The target is a DUF1934 domain-containing protein from Streptococcus. Its binding site is formed mostly by beta strands, with a few adjoining loops, and mixes hydrophobic side chains with polar and charged ones.

Target sequence: MKIKLENTITIDNQIDVITEEYEAEWVKKGDIHYFSYSNNEKEKVVIKYKENELVMSRFSSPTSVMRFRLKNYDNAKIATPMGLQNLVTKTNHLEMDVQHKKIFLHYDLLIEPETDNILASYQLLLNWFD

The binder is a nanobody, which starts as: QVQLVESGGGLVQPGGSLRLSCAASGIIYRTNIMGWYRQAPGKQRELVARSTSPGYTNYADSVKGRFTISRDNDKSTVYLQMNSLKPEDTAVYYCNILELPPNPLSGYESWGQGTQVTVSS

Predicted structure:
């Protein structure tokens, strides 16, 4: 199957839209949905969805992980050659529509929690299909 | 790859001031964080200050009120004004940039060569 990721990024007054498409797998284990694909660097990416929580993991060295819980601040650990850089997500909307095979994720990226100092805002639409 | 060039280090007496400068060359993603880290002999590299591309800043507790980070996005340059310097501030200071492409799971990091700051009588 395939997964399409459409990411709309807002920085100040500027908007970019980036679309990516990958061959992917979808597995449901109980109430947990797992989506997995190989990125353009041939690294495994896993998206884990459960209720009002989404975790994206890129299996680099070290592993990059972004956590999203609806209406919460969470950790984003971005892998670099010198280790992990810690950032913060603020999740404004998270919804899975299984019938239409879509996940909607709207979040802000920050360097410090519980502030209005937004580095960038993201609207991610994830769509899976055959 | 972004190249970073630091300048402005040196020897200064306690209570003195220095201004560090770091210029980035090449094409930079608009979503980025530039900052200063330091490493004293026998210690781990630690964050000093960071500035985001929209202009938000944060500081290590040990430097708050004494150090000020600023940036000139038009020149892709970040500055660290260091006032009321203490012997404990003696370290090599490194400039860093973290670039976040549209999918931030794929961030790119670059480091400068470092500039020595020595605070002693």
């Amino acid at each position: 199957m395939k997964i399409k990721l459409e990411n709309t990024i807002t920085i100040d007054n500027q908007i970019d839209v980036i679309t990516e498409e990958y061959e992917a797998e979808w597995v449901k284990k109980g109430d947990i949905h797992y989506f997995s694909y190989s990125n353009n660097e041939k690294e495994k990416v896993v998206i884990k969805y459960k209720e009002n929580e989404l975790v994206m993991s890129r299996f680099s060295s070290p592993t990059s992980v972004m956590r999203f819980r609806l209406k919460n601040y969470d950790n984003a650990k971005i892998a670099t050659p010198m280790g992990l850089q810690n950032l913060v997500t603020k999740t404004n909307h998270l919804e899975m529509d299984v019938q239409h095979k879509k996940i909607f994720l709207h979040y802000d990226l920050l360097i410090e929690p519980e502030t209005d100092n937004i580095l960038a805002s993201y609207q991610l639409l994830l769509n899976w299909f055959d | 790859q972004v190249q970073l060039v630091e300048s402005g280090g040196g020897l200064v007496q306690p209570g003195g001031s220095l201004r560090l400068s770091c210029a980035a060359s090449g094409i930079i993603y608009r979503t980025n964080i530039m900052g200063w880290y330091r490493q004293a002999p026998g210690k781990q590299r630690e964050l000093v200050a960071r500035s985001t591309s929209p202009g938000y800043t944060n500081y290590a507790d040990s430097v708050k009120g004494r150090f000020t980070i600023s940036r000139d996005n038009d020149k892709s340059t970040v500055y660290l004004q260091m006032n009321s310097l203490k012997p404990e501030d003696t370290a090599v200071y490194y400039c860093n940039i973290l670039e976040l492409p549209p999918n931030p799971l794929s961030g790119y990091e670059s480091w400068g060569q470092g500039t020595q700051v020595t605070v002693s009588s």

All structures here are computed, and each effect on binding is a judgment drawn from the modelled interface, not a measurement. Residues are numbered sequentially along each chain, without an antibody numbering scheme. Each variant is made from, and compared with, the best binder so far, called the working design.

The first substitution, p.Leu100Ile, alters a CDR3 leucine that rests against target Leu87. It is predicted to boost binding, and it enters the working design. Ile100 lightly brushes target Leu87, Leu109, Leu119 and Tyr122, while binder Ile33 loses contact with Leu87. Branching closer to the backbone may suit this hydrophobic patch, although such light contacts do not clearly explain the gain.

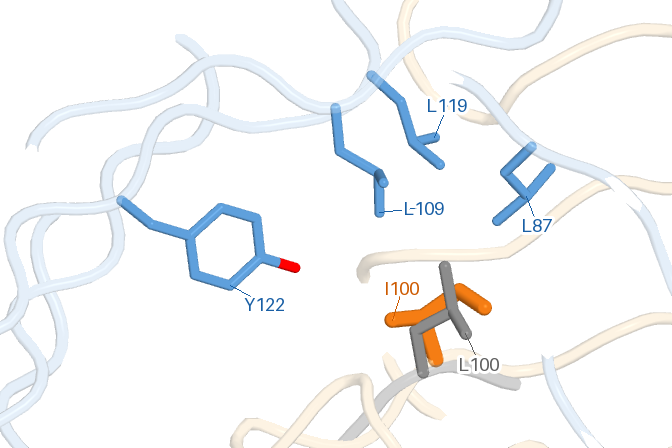
The p.Leu100Ile site, with the old side chain in gray, the new one in orange, and target Leu87, Leu109, Leu119 and Tyr122 in blue. Only one of the repeated predictions is pictured each time, with dashes for its possible hydrogen bonds; the text counts only contacts that most of the models share.

In CDR1, p.Arg30Ser replaces an arginine that lies against target Gln14, hydrogen-bonds to it and forms a salt bridge with target Asp16. The variant ranks lower. Serine only grazes target Ile11, and probably lacks both the reach and the charge to engage the two polar residues.

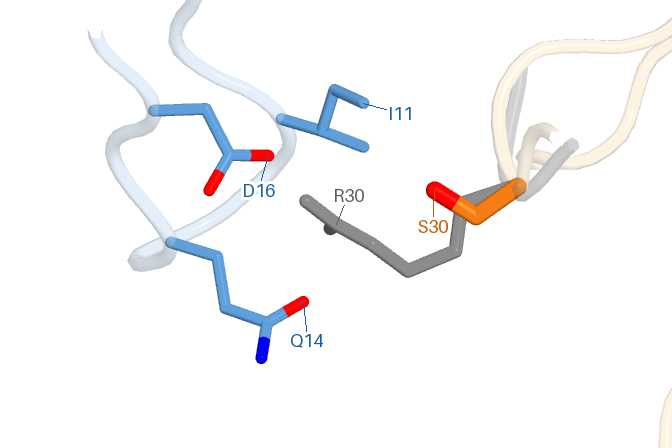
The p.Arg30Ser site with target Ile11, Gln14 and Asp16.

The variant p.Tyr56Trp + p.Asn103Asp + p.Leu105Tyr spans CDR2 and CDR3. Tyr56 contacts target Asn117, Asn103 skims target Glu20, and Leu105 sits among target Met56, Arg58, Ser64 and Met66. The calculation disfavors the combination. Trp56 keeps its partner and Asp103 forms a salt bridge with target Arg58. Tyr105 gains a backbone hydrogen bond to target Ala79, but loses one to Arg58 and no longer packs against Ser64. New polar bonds evidently do not guarantee improvement, though no single substitution can be blamed.

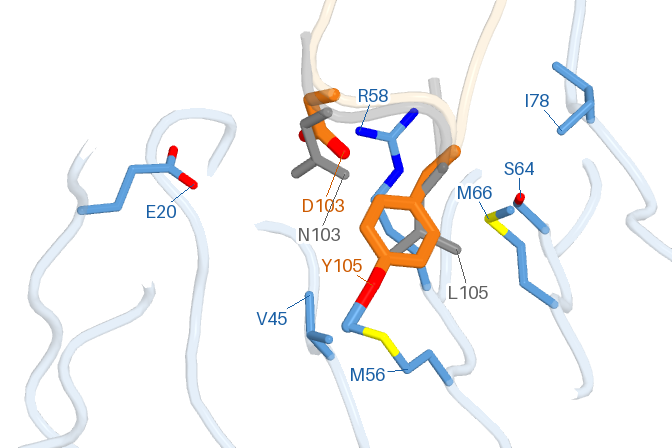
The p.Asn103Asp + p.Leu105Tyr sites with target Glu20, Met56, Arg58, Ser64 and Met66.

With p.Asn58Ser, CDR2 gives up an asparagine that touches target Ile111 and hydrogen-bonds to target Glu112. Predicted binding is essentially unchanged, and the working design keeps asparagine. Serine makes only faint contact with Glu112, which suggests that the lost interactions contribute little.

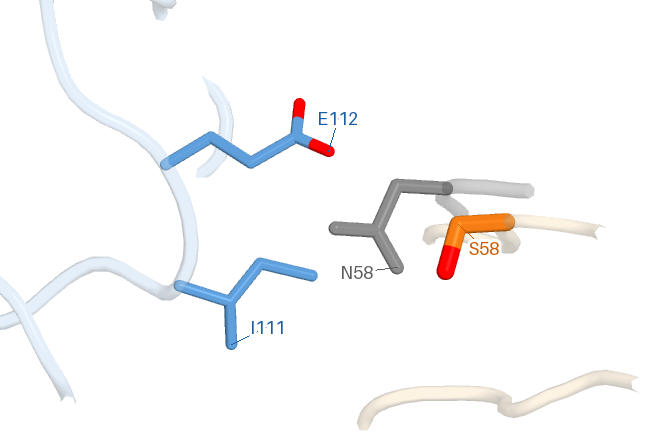
The p.Asn58Ser site beside target Ile111 and Glu112.

Next comes p.Arg30Lys + p.Ile33Gln + p.Ser106Leu. Arg30 engages target Gln14 and Asp16, Ile33 in CDR1 lies against target Ile111 and Leu119, and Ser106 in CDR3 hydrogen-bonds to target Arg58. The set is expected to hurt binding severely. No reliable binding arrangement emerges, so new contacts cannot be assigned. Placing polar glutamine against hydrophobic residues is one plausible cause, but it is not tested alone.

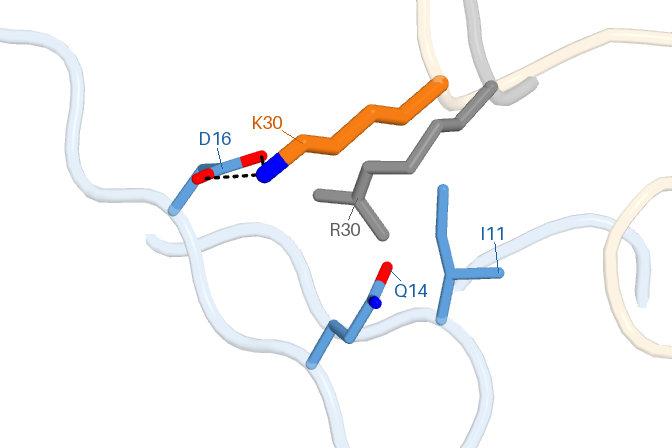
The p.Arg30Lys site with target Ile11, Gln14 and Asp16.

The substitution p.Gly107Asn adds a side chain where CDR3 passes lightly over target Ile78, Ala79, Thr80 and Pro81. It ranks far lower, and the nanobody cannot be placed with confidence. Glycine takes little room and permits unusual backbone angles, and the loop may depend on either property.

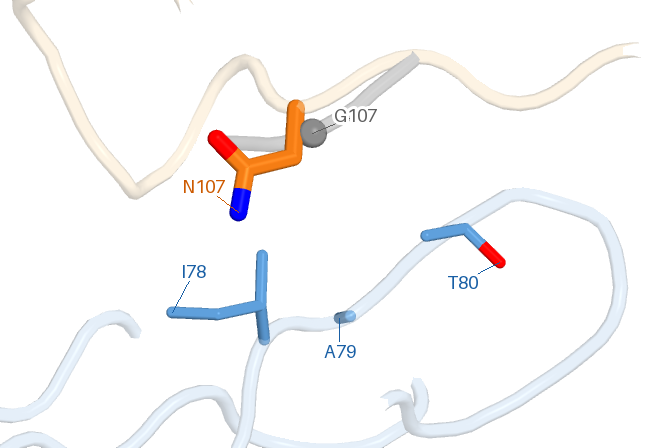
The p.Gly107Asn variant laid onto the earlier design's pose, with target Ile78, Ala79 and Thr80.

In p.Arg30Met + p.Thr57Gly + p.Pro104Asn, the arginine that engages target Gln14 and Asp16 changes along with a CDR2 threonine that has no steady contact and a CDR3 proline that rests on target Met66 and Tyr122. The variant is predicted to diminish binding. Met30 touches target Ile11 and Gln14 but makes neither polar bond. Asn104 keeps the proline's partners and hydrogen-bonds to target Tyr107 and Tyr122. Losing the charge at binder position 30 may matter, as with serine, but the other substitutions could also loosen their loops.

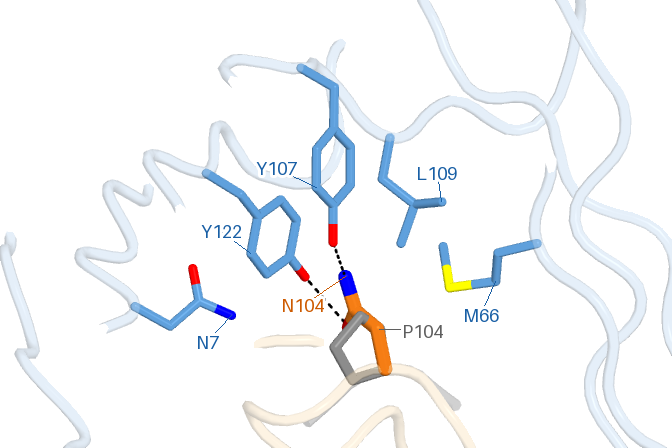
The p.Pro104Asn site with target Asn7, Met66, Tyr107, Leu109 and Tyr122.

The combination p.Tyr56Asn + p.Asn58Asp + p.Pro104Gly alters residues that contact, respectively, target Asn117, target Ile111 and Glu112, and target Met66 and Tyr122. It is disfavored by the calculation. The modelled complex is too uncertain to show why, although smaller side chains could sacrifice packing and Asp58 could repel target Glu112.

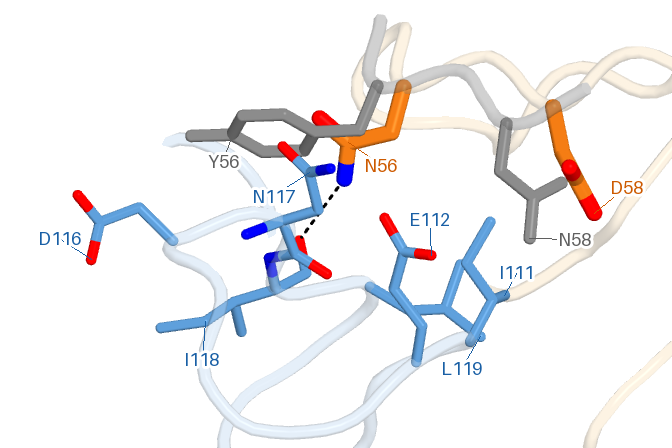
The p.Tyr56Asn + p.Asn58Asp sites with target Ile111, Glu112 and Asp116 through Leu119.

With p.Gly107Arg, a long, positive side chain replaces the glycine that skims target Ile78 through Pro81. Predicted binding falls sharply, and no dependable placement is found. Because arginine and asparagine differ in charge and length yet fare alike, the loss of glycine itself is the likelier cause.

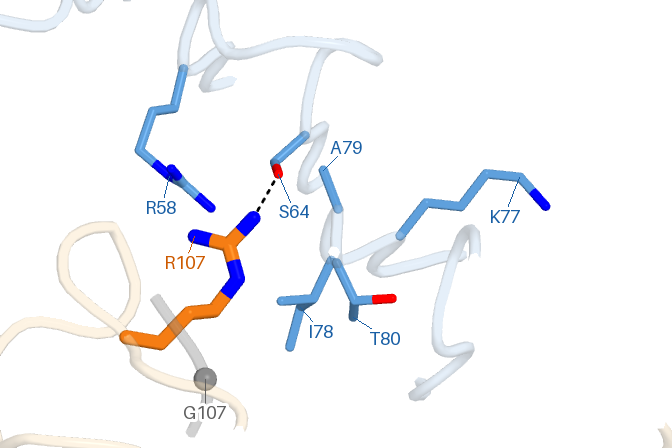
The p.Gly107Arg site with target Arg58, Ser64 and Lys77 through Thr80.

The substitution p.Asn103Val changes the CDR3 asparagine that just reaches target Glu20. The calculation favors it, and Val103 joins Ile100 in the working design. Valine packs against Glu20, binder Pro104 moves from target Met66 and Tyr122 to target Met56 and Leu124, and binder Leu105 gains target Ser57. Even glutamate offers nonpolar carbons for packing, and the branched valine may use them while reseating the loop.

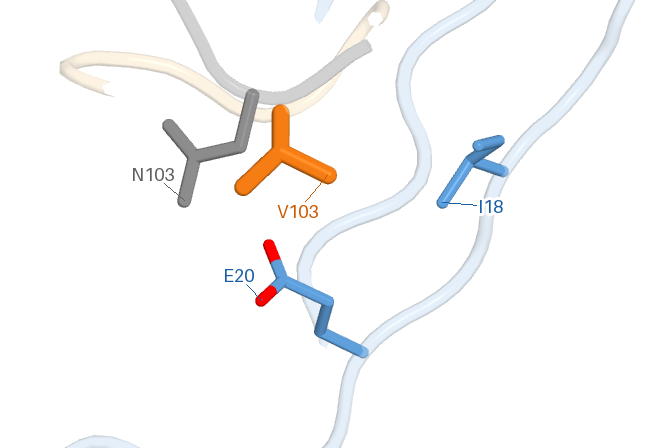
The p.Asn103Val site beside target Ile18 and Glu20.

Farther along CDR3 lies p.Ser106Thr + p.Gly107Ser + p.Glu109Ile. Ser106 and Gly107 now graze target Ile78, while Glu109 hydrogen-bonds to target Thr80 and Gln85. This variant is strongly disfavored. Thr106 makes only light contacts, Ser107 hydrogen-bonds to target Tyr122, and Ile109 has just a backbone hydrogen bond to Gln85. Binder Val103 also loses its packing against target Glu20. Removing either the glycine or the glutamate's polar group could be responsible.

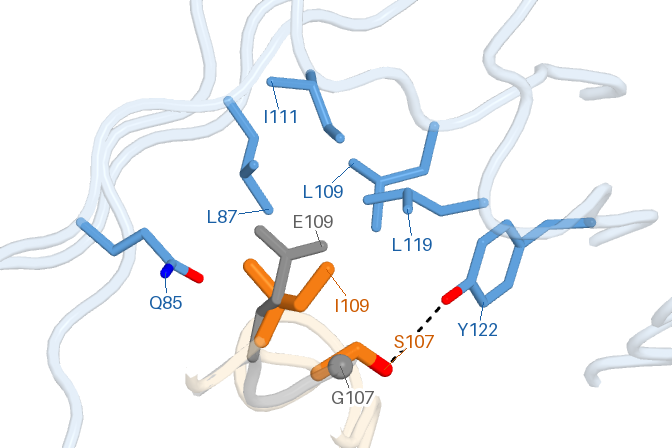
The p.Gly107Ser + p.Glu109Ile sites, with the old binder laid onto the new pose, near target Gln85, Leu87, Leu109 and Tyr122.

The variant p.Arg30Lys + p.Thr31Val + p.Tyr108Asn returns to CDR1, with one change in CDR3. In the current model Arg30 contacts target Ile11 and Gln14 without a salt bridge, Thr31 touches target Leu119, and Tyr108 has no steady partner. The set is expected to help, and all three substitutions are carried forward. Lys30 keeps the arginine's contacts and restores the bridge to target Asp16, which also gains a hydrogen bond from binder Tyr29. Val31 meets target Ile11, Leu119 and Ala120, while Asn108 remains unengaged. Exchanging threonine's hydroxyl for a methyl plausibly suits that nonpolar patch, though the credit cannot be divided. Lys30 is now an unlikely sole cause of the earlier severe loss.

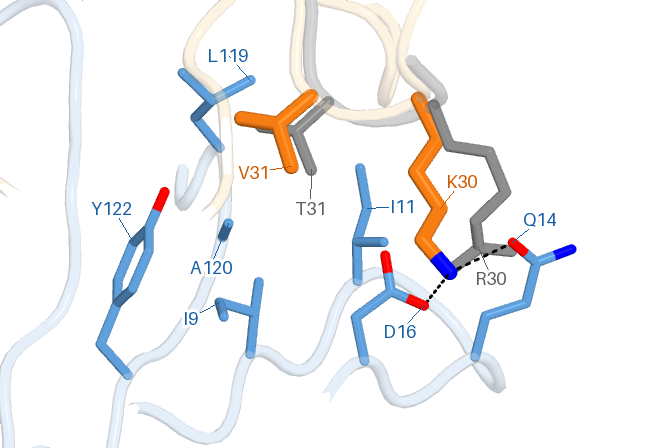
The p.Arg30Lys + p.Thr31Val sites with target Ile11, Gln14, Asp16, Leu119 and Ala120.

In p.Val31Ile + p.Asn58Glu + p.Leu105Asn, the valine on that patch changes together with Asn58, which touches target Ile111, and Leu105, which nestles against target Met56 through Arg58 and Ser64 through Met66. The result ranks lower. Ile31 keeps the valine's contacts, but Glu58 brings a like charge near target Glu112, Asn105 retains only Arg58, and binder Tyr29 and Lys30 lose their bonds to target Asp16. Charge repulsion and lost hydrophobic packing are both reasonable explanations.

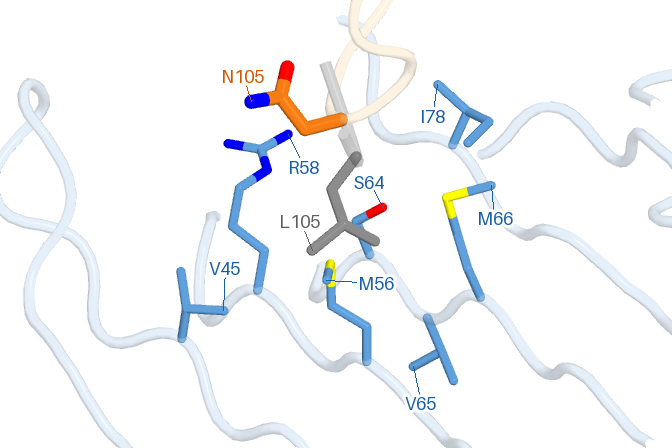
The p.Leu105Asn site with target Met56, Arg58, Ser64, Val65 and Met66.

The variant p.Arg50Tyr + p.Ser53Asp + p.Tyr56Leu is confined to CDR2. Arg50 lies against target Ile111 and hydrogen-bonds to the target backbone at Asn86 and Ile111, Ser53 brushes target Ile11 and Leu119, and Tyr56 contacts target Asn117. The changes are predicted to diminish binding greatly. Tyr50 and Leu56 preserve the packing partners, but the bonds to the backbone disappear, as does the salt bridge from binder Lys30. Asp53 grazes Ile11, and a charge beside this hydrophobic residue may be costly, although its effect is not isolated.

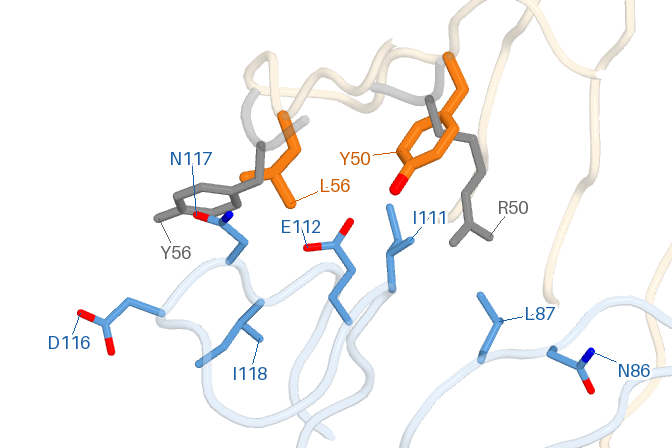
The p.Arg50Tyr + p.Tyr56Leu sites with target Asn86, Ile111, Glu112 and Asn117.

The substitution p.Pro104Arg replaces the proline now seated on target Met56 and Leu124. It is expected to hurt. Arginine trades that packing for a salt bridge with target Glu41, and binder Pro102 loses its backbone hydrogen bond to target Asn7. Proline probably supplies both a nonpolar surface and a loop constraint, consistent with the variants carrying asparagine or glycine here.

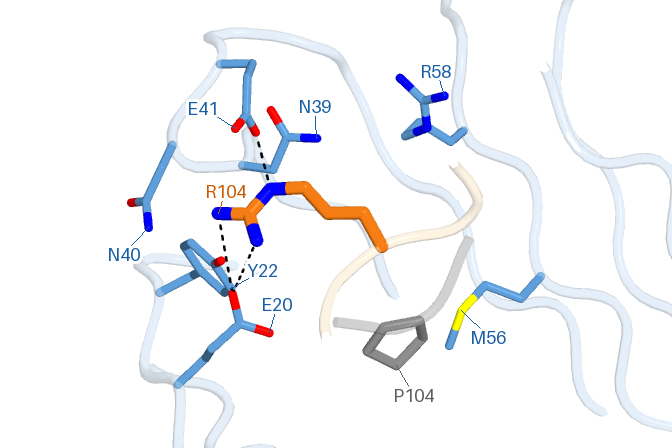
The p.Pro104Arg site with target Glu20, Tyr22, Glu41, Met56 and Arg58.

With p.Gly107His, a ring is added where glycine skims target Ile78, Ala79 and Thr80. The calculation disfavors it. Histidine packs against Ile78, but binder Ile100 and Glu109 lose packing against target Leu87 and Gln85, respectively. Although some contacts appear elsewhere, a side chain here again seems to disturb the fit of the loop.

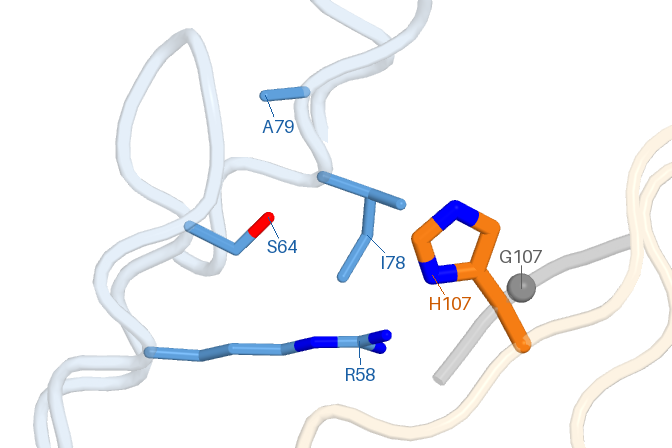
The p.Gly107His site with target Arg58, Ser64, Ile78 and Ala79.

The substitution p.Arg50Leu removes the arginine that bonds to the target backbone at Asn86 and Ile111. The variant ranks about level with the working design and is not adopted. Leucine loses those bonds but still lies against Ile111, and binder Asn58 gains a hydrogen bond to target Glu112. The arginine's bonds thus appear dispensable, so their loss alone probably does not explain the result for the variant containing Tyr50.

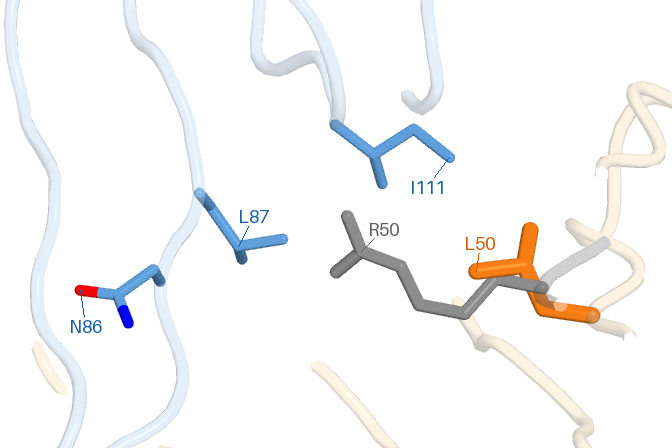
The p.Arg50Leu site with target Asn86, Leu87 and Ile111.

The best design overall carries p.Arg30Lys + p.Thr31Val + p.Leu100Ile + p.Asn103Val + p.Tyr108Asn. It ranks far higher than the starting nanobody, and its interface is predicted with moderate confidence.

Final sequence: QVQLVESGGGLVQPGGSLRLSCAASGIIYKVNIMGWYRQAPGKQRELVARSTSPGYTNYADSVKGRFTISRDNDKSTVYLQMNSLKPEDTAVYYCNILEIPPVPLSGNESWGQGTQVTVSS

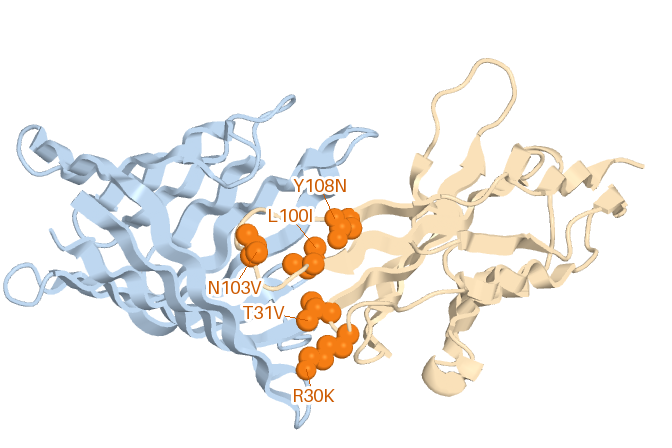
The whole final complex, with the target in pale blue, the binder in pale orange and side chains that differ from the start as orange spheres.

Against this target, the predictions favor a binder whose CDR3 lays nonpolar side chains across the strands. Branched Ile100 and Val103 each help on their own, Pro104 appears to provide shape and packing, and Pro102 and Leu105 extend the contact. CDR1 is favored with a long, positive residue at position 30, facing target Gln14 and Asp16, and with hydrophobic Val31 and Ile33 around target Leu119. Binder Glu109 supplies hydrogen bonds to target Thr80 and Gln85. The evidence for binder positions 31, 33, 105 and 109 comes only from combined substitutions, and Pro102 is never varied. Binder positions 50 and 58 tolerate leucine and serine, respectively.

The predictions argue most clearly against replacing binder Gly107. They also discourage removing the charge at binder position 30, trading hydrophobic packing for new polar bonds and, more tentatively, placing an acidic side chain near target Glu112 or Ile11.